# Side-chain replacements in a minibinder for cilia- and flagella-associated protein 141

The binder covers two helical stretches of cilia- and flagella-associated protein 141 from placental mammals. One presents a tryptophan among other aromatic and small side chains. The other offers a long strip of leucines and aromatic rings bordered by polar and charged groups. The binder has 86 residues in three helices.

Target sequence: MSAEKMTKLEENLQRAVALKKTVDRWRNFHIHCMWQTTLDQRRNLFAALRMKDTKEQELALSNKQLLVVRQAALHELFEKEYQQYQQELNQMGKAFYEERL

Starting binder: MSEREIRRLIRLAARIIRILIEMLRFLAEFAGGRLRRQVDGYERLANEIIDELENDPNPTEESVREIMEMVQQLAQFFWEQLRANQ

Predicted complex (target, then binder):
């Protein structure tokens, strides 16, 4: 094995270690965010029960309807890209999971 | 799986992650500062991981599994936030 191959192997190992650390940070961050969402859901239920102003409720609903319209366009784009990913994975998936093992 | 196929899947997953982050940012415009800070964190970490994966001279099938897990987790987080705000 040449010295150049050994140097490149060491660099690849360093990249894998750095990637692993960042992926672990992502996973820990995600777990924390999901836990915070669970706590917020319990508080949001109690806040909704305390809401007294019907006009304030109607304005909040109108803002959420506008948000839903904007999100629908992004959601459609997400669904198209995800379907393309699934289609390409299926084309390669038999090779990825069945033929390459 | 060939290196070309691996890189194609990584690029597609990265596009999906960016769309999910944008969907979360629009939702955060109407939510509290905590959601905005959470989205900042996801975006920063996602950019680091995507940069490493797209610049990896020797990506593997594990690289694909890693970024697909990120897609699933980010989508899970998005749906929970959407449900919480509806």
């Amino acid at each position: 094995m040449s010295a150049e191959k050994m140097t490149k192997l060491e660099e690849n190992l360093q990249r894998a270690v750095a990637l692993k650390k960042t992926v672990d940070r992502w996973r820990n961050f995600h777990i924390h965010c999901m836990w915070q969402t669970t706590l917020d859901q319990r508080r949001n239920l109690f806040a909704a029960l305390r809401m007294k102003d019907t006009k304030e409720q109607e304005l909040a609903l109108s803002n959420k309807q506008l948000l839903v319209v904007r999100q629908a366009a992004l959601h459609e784009l997400f669904e198209k890209e995800y379907q393309q990913y699934q289609q390409e994975l299926n084309q390669m998936g038999k090779a990825f999971y069945e033929e390459r093992l | 799986m060939s290196e070309r196929e691996i890189r194609r899947l990584i690029r597609l997953a990265a596009r999906i992650i960016r769309i999910l982050i944008e969907m979360l940012r629009f939702l955060a415009e109407f939510a509290g500062g905590r959601l905005r800070r959470q989205v900042d964190g996801y975006e920063r970490l996602a950019n680091e991981i995507i940069d490493e994966l797209e610049n990896d001279p020797n990506p593997t099938e594990e690289s694909v599994r890693e970024i697909m897990e990120m897609v699933q987790q980010l989508a899970q987080f998005f749906w929970e936030q959407l449900r919480a705000n509806q």

Binder helix 1 follows the strip from target N63 to M92, helix 2 lies against the stretch around target W26, and helix 3 reaches both. Below, target residues are labelled as such, and all others belong to the binder. Each mutant is built from and compared with the current lead, the best design up to that point. Nothing is measured in a lab: every structure and effect comes from a computer prediction of the interface.

## 1. Positions 9 and 41

The first mutant changes L to F at position 9 and G to I at position 41. L9 in helix 1 rests against target Y85 and M92, while G41 in helix 2 grazes target F29. The pair is predicted to weaken binding greatly. No reliable pose emerges, so contacts cannot explain the loss. Both replacements add bulk, and either could crowd the interface.

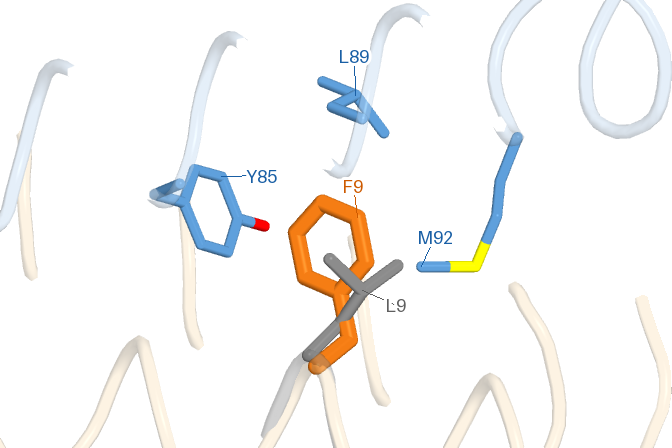
L to F at position 9, overlaid on the earlier pose, with the old side chain gray, the new one orange, and target Y85, L89 and M92 blue. These views use one predicted model apiece and draw its polar contacts as dashes; the text goes by what most predictions agree on, which may be fewer bonds.

## 2. Positions 66 and 73

Helix 3 receives E to I at position 66 and Q to H at position 73. E66 forms a salt bridge with target R27, and Q73 hydrogen-bonds to target W26 while touching target H30. These replacements are expected to help, and both enter the current lead.

I66 trades the salt bridge for nonpolar contact with target V23. H73 keeps both earlier interactions and also lies against target W26. Better burial of nonpolar surface is a plausible reason, although the two contributions cannot be separated.

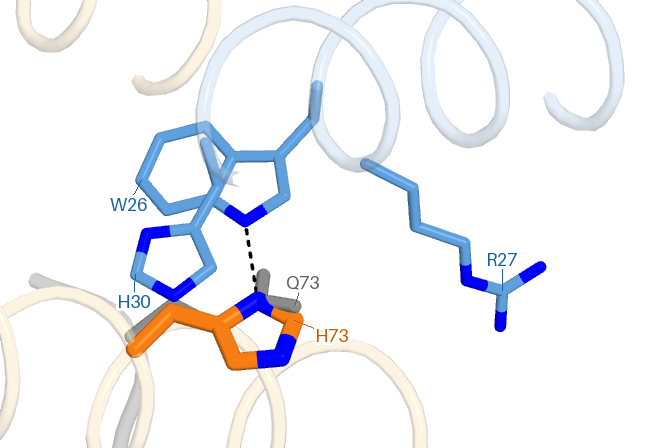
Q to H at position 73, beside target W26, R27 and H30.

## 3. Positions 45 and 81

This mutant combines L to F at position 45 with Q to T at position 81. L45 in helix 2 sits against target R25, W26 and F29, and Q81 in helix 3 hydrogen-bonds to target T37. Predicted binding is essentially unchanged, so neither is kept. F45 covers the same residues as leucine, while T81 loses the hydrogen bond. That bond may be dispensable, or offset by new contacts from V64 and R65 to target F96.

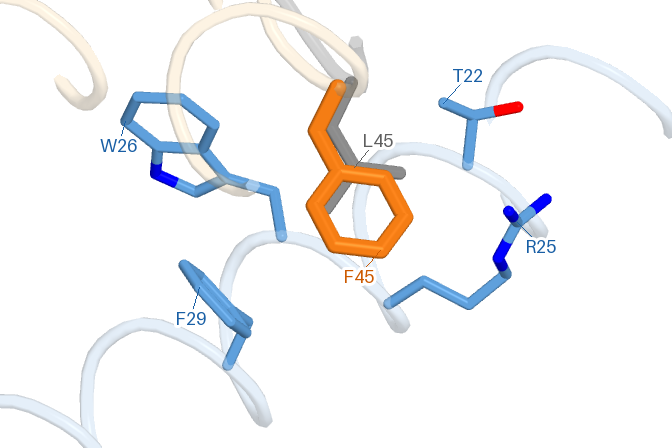
L to F at position 45, with target T22, R25, W26 and F29.

## 4. Positions 49 and 65

The replacements are I to V at position 49, which contacts target T22, V23 and W26 from helix 2, and R to K at position 65, a helix 3 site with no lasting target contact. They are expected neither to help nor to hurt. The shorter V49 no longer reaches target W26, and K65 stays unengaged. A new hydrogen bond from E52 to target T22 may compensate.

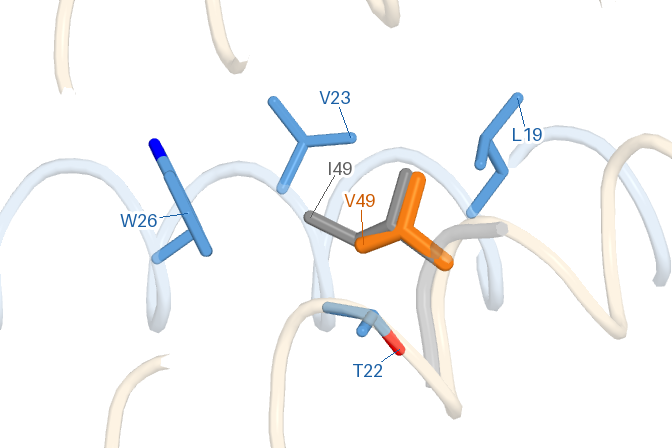
I to V at position 49, near target L19, T22, V23 and W26.

## 5. Positions 12, 78 and 84

Here L to I at position 12 accompanies F to Y at position 78 and A to L at position 84. L12 in helix 1 touches target Q84. In helix 3, F78 meets target Q71 and A84 skims target Q41. The set is predicted to strengthen binding, and all three join the current lead.

I12 spans target Q84, Y85 and E88, and Y78 hydrogen-bonds to target Q71 and H75, while L84 remains marginal. Along helix 1, L9 gains target L89 and R15 bonds to target Q84, though F26 loses target L74. Broader packing and a hydroxyl supplied with polar partners could both contribute.

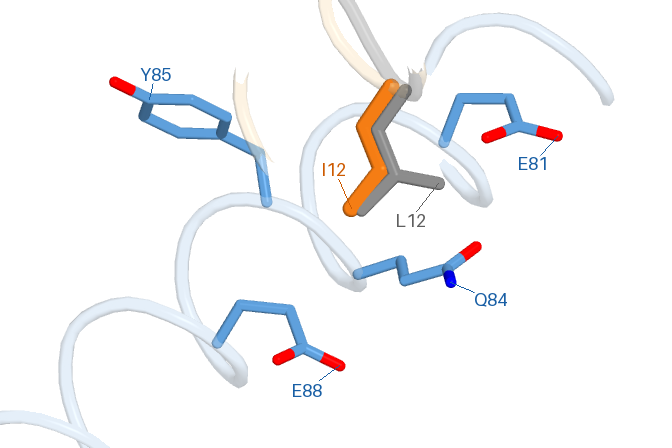
L to I at position 12, among target E81, Q84, Y85 and E88.

## 6. Positions 26, 30 and 78

The mutant carries F to L at positions 26 and 30, plus Y to F at position 78. Both helix 1 phenylalanines touch target L67, F26 also meets target Q71, and Y78 bonds to target Q71 and H75. Little changes in predicted binding. F78 loses the hydrogen bonds, L30 keeps its partner, and L26 adds target R70 and L74. Gains and losses may cancel, or the tyrosine hydroxyl may matter little.

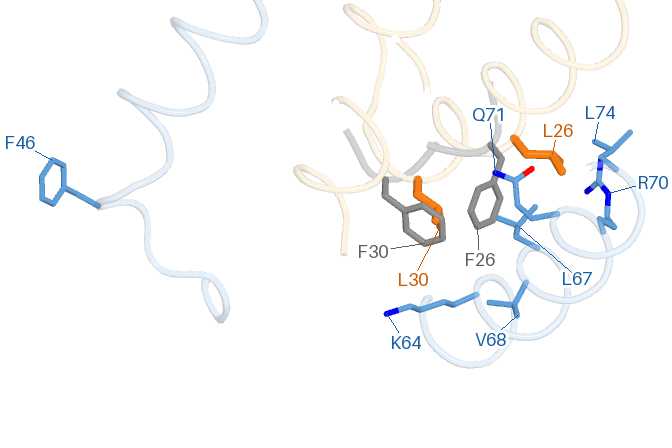
F to L at positions 26 and 30, with target residues including L67, R70, Q71 and L74.

## 7. Positions 26, 38 and 42

F to Y at position 26 comes with Q to L at position 38 and Y to F at position 42. F26 lies against target L67 and Q71. In helix 2, Q38 hydrogen-bonds to target Q36, and Y42 to target H30. The mutant is expected to bind about as well as the current lead. Both bonds disappear, but L38 still touches target C33, and F42 still nestles among target W26, F29, H30 and C33. The ring at position 42 therefore seems more important than its hydroxyl.

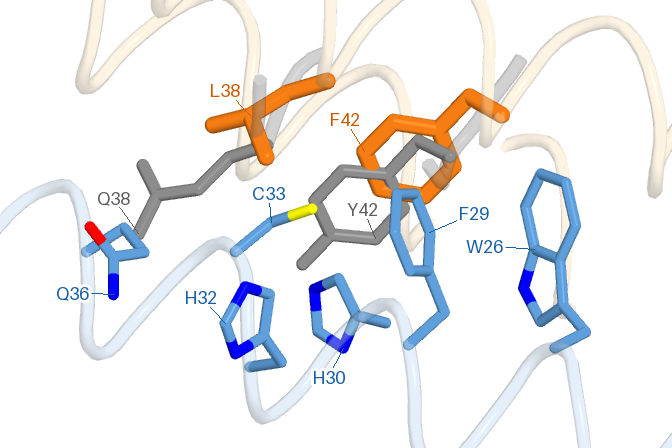
Y to F at position 42 and Q to L at position 38, facing target W26, F29, H30, C33 and Q36.

## 8. Positions 45 and 74

Two leucines change: L to A at position 45 and L to G at position 74. Both contact target W26, and L45 also covers target R25 and F29. This is expected to hurt severely. A45 retains only the tryptophan contact, G74 has no steady partner, and E48 stops packing against target T22. The likely cost is thinner packing around target W26, and glycine may also destabilize helix 3.

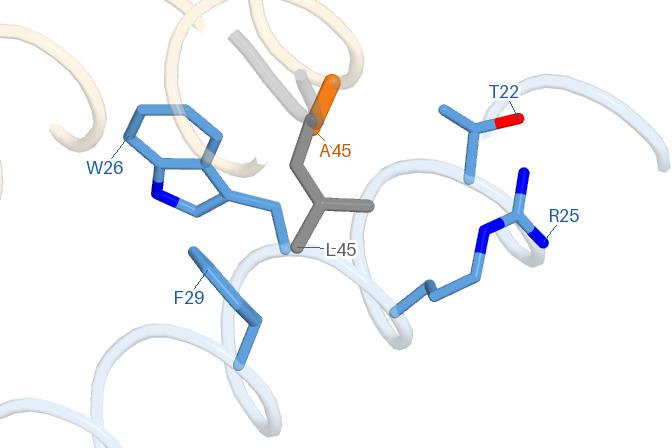
L to A at position 45, opposite target T22, R25, W26 and F29.

## 9. Positions 52, 76 and 86

This mutant has E to Q at position 52, Q to N at position 76 and Q to P at position 86. E52 in helix 2 touches target L19, Q76 in helix 3 engages target H30 and M34, and the terminal Q86 has no steady partner. The predicted effect is neutral. Q52 gains hydrogen bonds to target T22 and the backbone of target L19, whereas the shorter N76 loses its contacts and P86 only brushes target K64. One polar site may make up for the other.

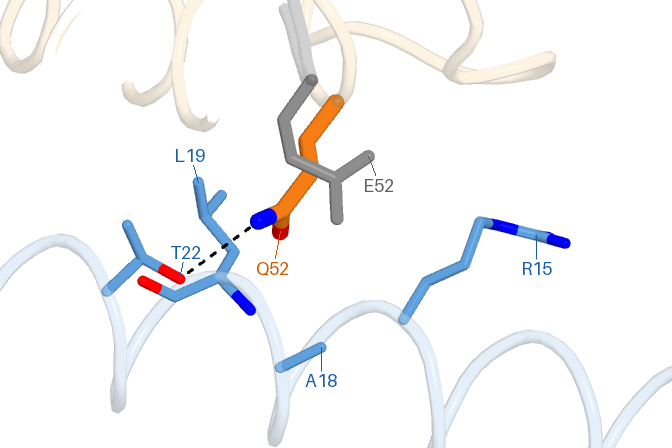
E to Q at position 52, beside target R15, A18, L19 and T22.

## 10. Positions 34 and 48

Helix 2 takes R to H at position 34 and E to D at position 48. R34 lightly touches target Q36 and D40, while E48 meets target T22 and forms a salt bridge with target R25. No appreciable change in binding is predicted. H34 stays peripheral and D48 loses the salt bridge, suggesting that this charge pair adds little, as is common where water competes for the charges.

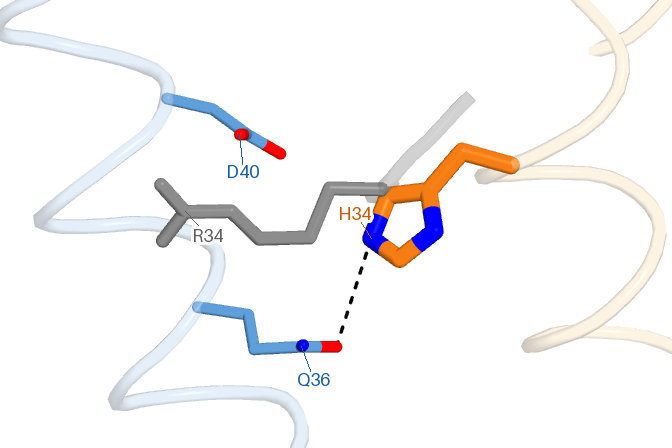
R to H at position 34, near target Q36 and D40.

## 11. Positions 49 and 64

The replacements are I to E at position 49, which covers target T22, V23 and W26, and V to K at position 64, which grazes target Y85 from helix 3. Binding is expected to hold steady. E49 retains target T22 and V23, and K64 stays at the fringe. Glutamate's methylene groups probably supply enough packing here.

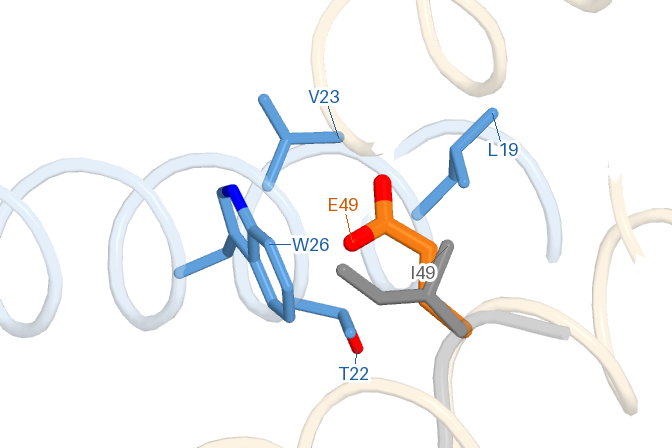
I to E at position 49, with target L19, T22, V23 and W26.

## 12. Positions 53, 70 and 77

This mutant joins L to A at position 53, M to Y at position 70 and F to I at position 77. L53 in helix 2 contacts target L19. In helix 3, M70 meets target W26, and F77 meets target C33 and M34. Predicted binding weakens sharply. The binder shifts, none of the new residues holds a target contact, and Q38 and Y42 lose their hydrogen bonds. A rigid tyrosine may not fit where flexible methionine does, but no single replacement can be blamed.

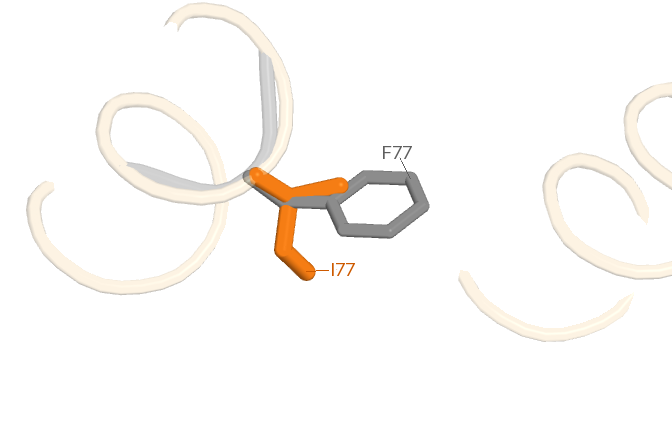
F to I at position 77, with the old binder overlaid on the new pose and no target residue near enough to draw.

## 13. Positions 45, 48 and 70

L to Y at position 45 is combined with E to S at position 48 and M to D at position 70. Between them, the original residues cover target T22, R25, W26 and F29. The combination is expected to hurt badly. The pose moves, all three sites disengage, and Y42 leaves target F29 and C33. Placing aspartate's charge against the tryptophan is one plausible cause, though tyrosine at position 45 could contribute.

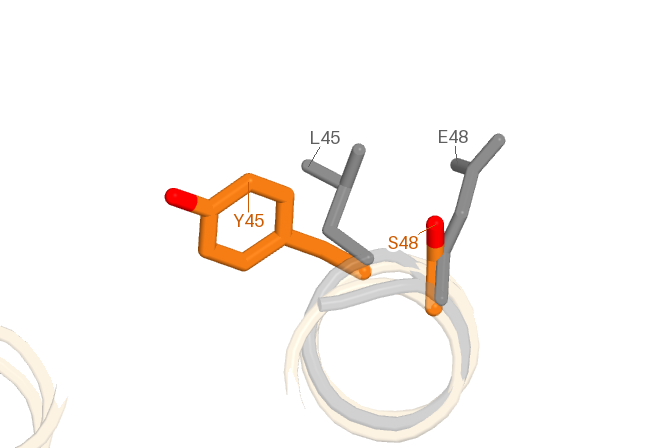
L to Y at position 45 and E to S at position 48, with the old binder overlaid on the new pose and no target residue within drawing range.

## 14. Positions 45 and 46

Neighbors in helix 2 change, L to V at position 45 and A to V at position 46. Both touch target W26, with L45 extending to target R25 and F29. The prediction is level with the current lead. Each valine contacts only target W26. Alanine at position 45 has the same reduced reach in mutant 8, which points toward G74 as the larger problem there, unless V46 compensates here.

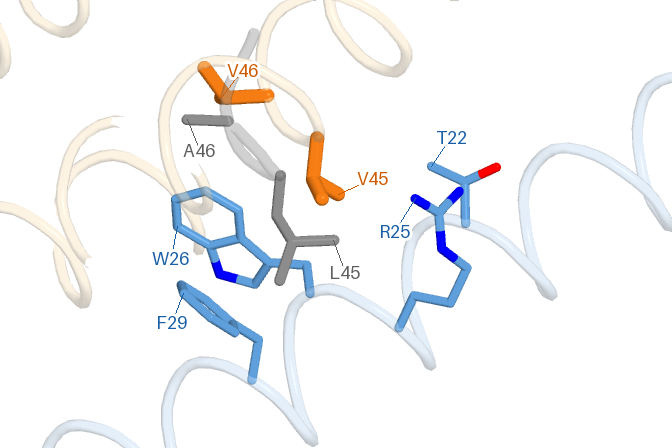
L to V at position 45 and A to V at position 46, beside target T22, R25, W26 and F29.

## 15. Positions 45 and 58

The mutant pairs L to M at position 45 with N to F at position 58. L45 contacts target R25, W26 and F29, and the loop residue N58 just reaches target N12. Binding is predicted to stay much the same. M45 preserves all three contacts, as suits a nonpolar chain of similar size. F58 settles against target N12 without evident benefit.

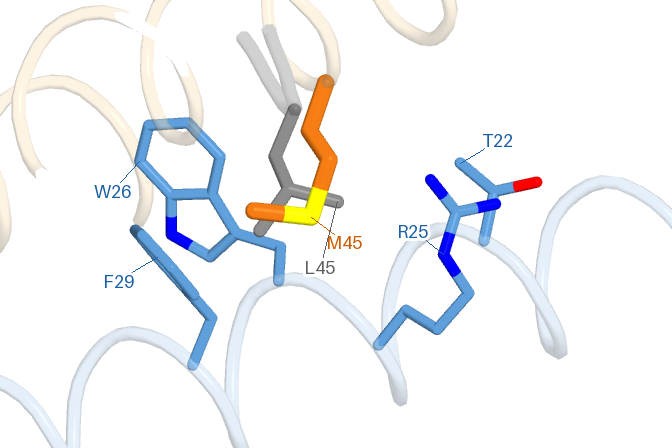
L to M at position 45, facing target T22, R25, W26 and F29.

## 16. Positions 9, 27 and 69

The changes are L to T at position 9, L to S at position 27 and E to K at position 69. In helix 1, L9 sits among target Y85, L89 and M92, and L27 skims target Q71. E69 in helix 3 forms a salt bridge with target R27. A large weakening is predicted. With no dependable pose, explanations are tentative: T9 offers less nonpolar surface, S27 may loosen the binder's fold, and K69 may repel target R27.

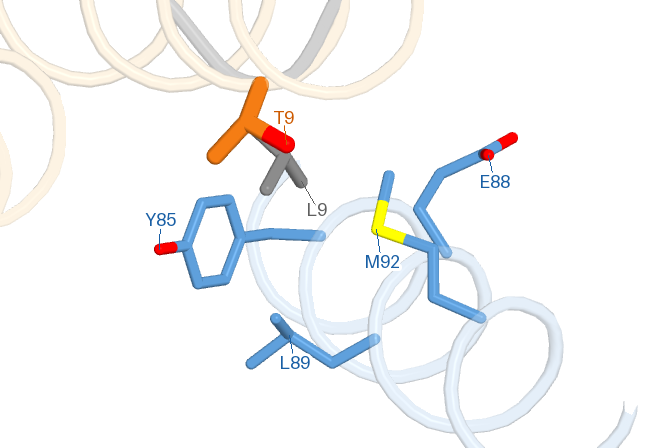
L to T at position 9, overlaid on the earlier pose with target Y85, E88, L89 and M92.

## 17. Positions 22 and 77

E to D at position 22 accompanies F to L at position 77. E22 in helix 1 grazes target L74, and F77 covers target C33 and M34. The pair is expected to make little difference. D22 sits against target L74, L77 keeps only target M34, and E29 gains a salt bridge with target R70. Position 77 apparently does not require a ring.

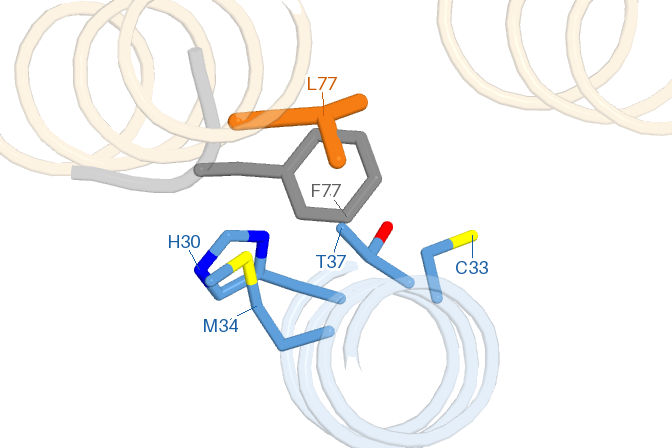
F to L at position 77, near target H30, C33, M34 and T37.

## 18. Positions 9 and 81

This mutant has L to V at position 9, which contacts target Y85, L89 and M92, and Q to V at position 81, which hydrogen-bonds to target T37. It is predicted to weaken binding. V9 loses target Y85, V81 cannot form the bond, and I12 and R15 release target Q84. Since mutant 3 loses the same bond without a net penalty, the shorter side chain at position 9 is the likelier cause.

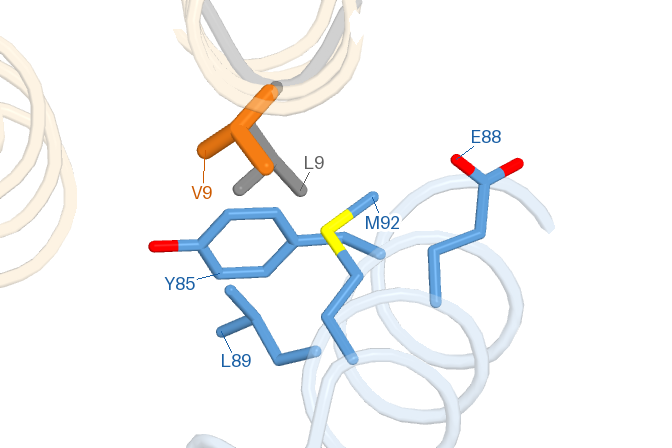
L to V at position 9, beside target Y85, E88, L89 and M92.

## 19. Positions 26 and 77

F to S at position 26 is paired with F to I at position 77. F26 rests on target L67 and Q71, and F77 on target C33 and M34. Together they are expected to help, and the mutant becomes the current lead.

S26 hydrogen-bonds to target Q71, while I77 keeps both partners. The M23 backbone also bonds to target Q71, and target R70 gains a salt bridge from E29 and packing from F30. Removing the ring at position 26 may let helix 1 settle against these polar residues, although neither replacement is tested alone. Isoleucine at position 77 now seems an unlikely sole cause of the loss in mutant 12.

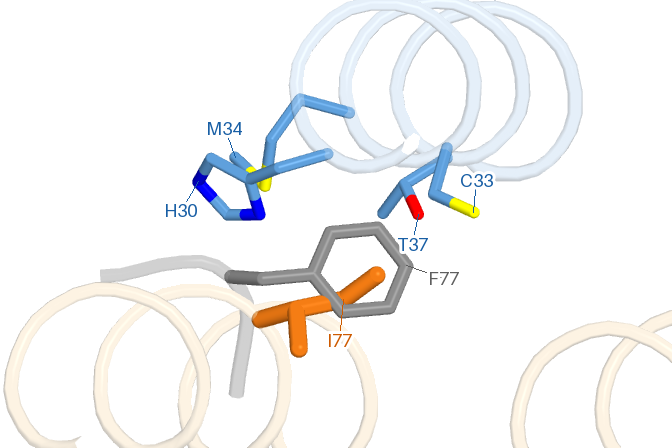
F to I at position 77, with target H30, C33, M34 and T37.

## The best design and what the predictions favor

Mutant 19 is the best design, predicted to bind far better than the starting binder. It carries the new residues I12, S26, I66, H73, I77, Y78 and L84.

Final binder: MSEREIRRLIRIAARIIRILIEMLRSLAEFAGGRLRRQVDGYERLANEIIDELENDPNPTEESVRIIMEMVQHLAQIYWEQLRLNQ

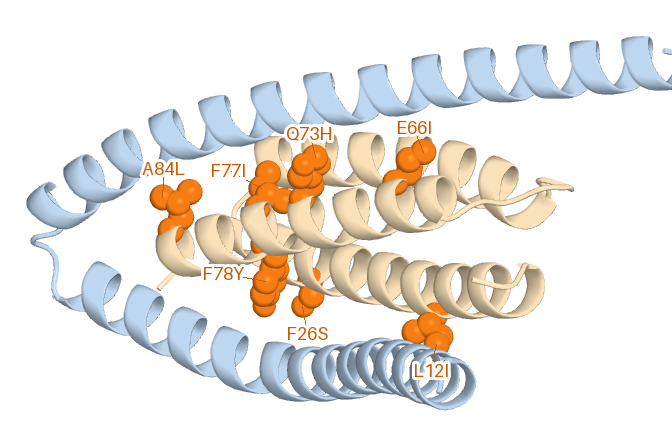
The final complex, with the target pale blue, the binder pale orange and side chains that differ from the start as orange spheres.

The predictions favor nonpolar packing on both target stretches. Along helix 1, L9 and I12 cover the area around target Y85, while I16, I19, L20 and M23 surround target F78. Leucine appears best at position 9: mutants with a larger, shorter or more polar residue there all fare worse, though each has other replacements. Around target W26, the favored arrangement has rings at positions 42 and 73, methionine at 70 and leucine at 74. Position 45 accepts L, M, F or V, and position 77 accepts F, L or I.

Beside target Q71 and H75, the favored designs use hydrogen-bonding side chains, serine at position 26 and tyrosine at 78, and they place isoleucine at 66 against target V23. Positions 34, 38, 48, 49, 52 and 76 appear more forgiving. The predictions argue against combinations that strip packing from target W26, put glycine within helix 3, place a charge or bulky ring at position 70, or shorten position 9.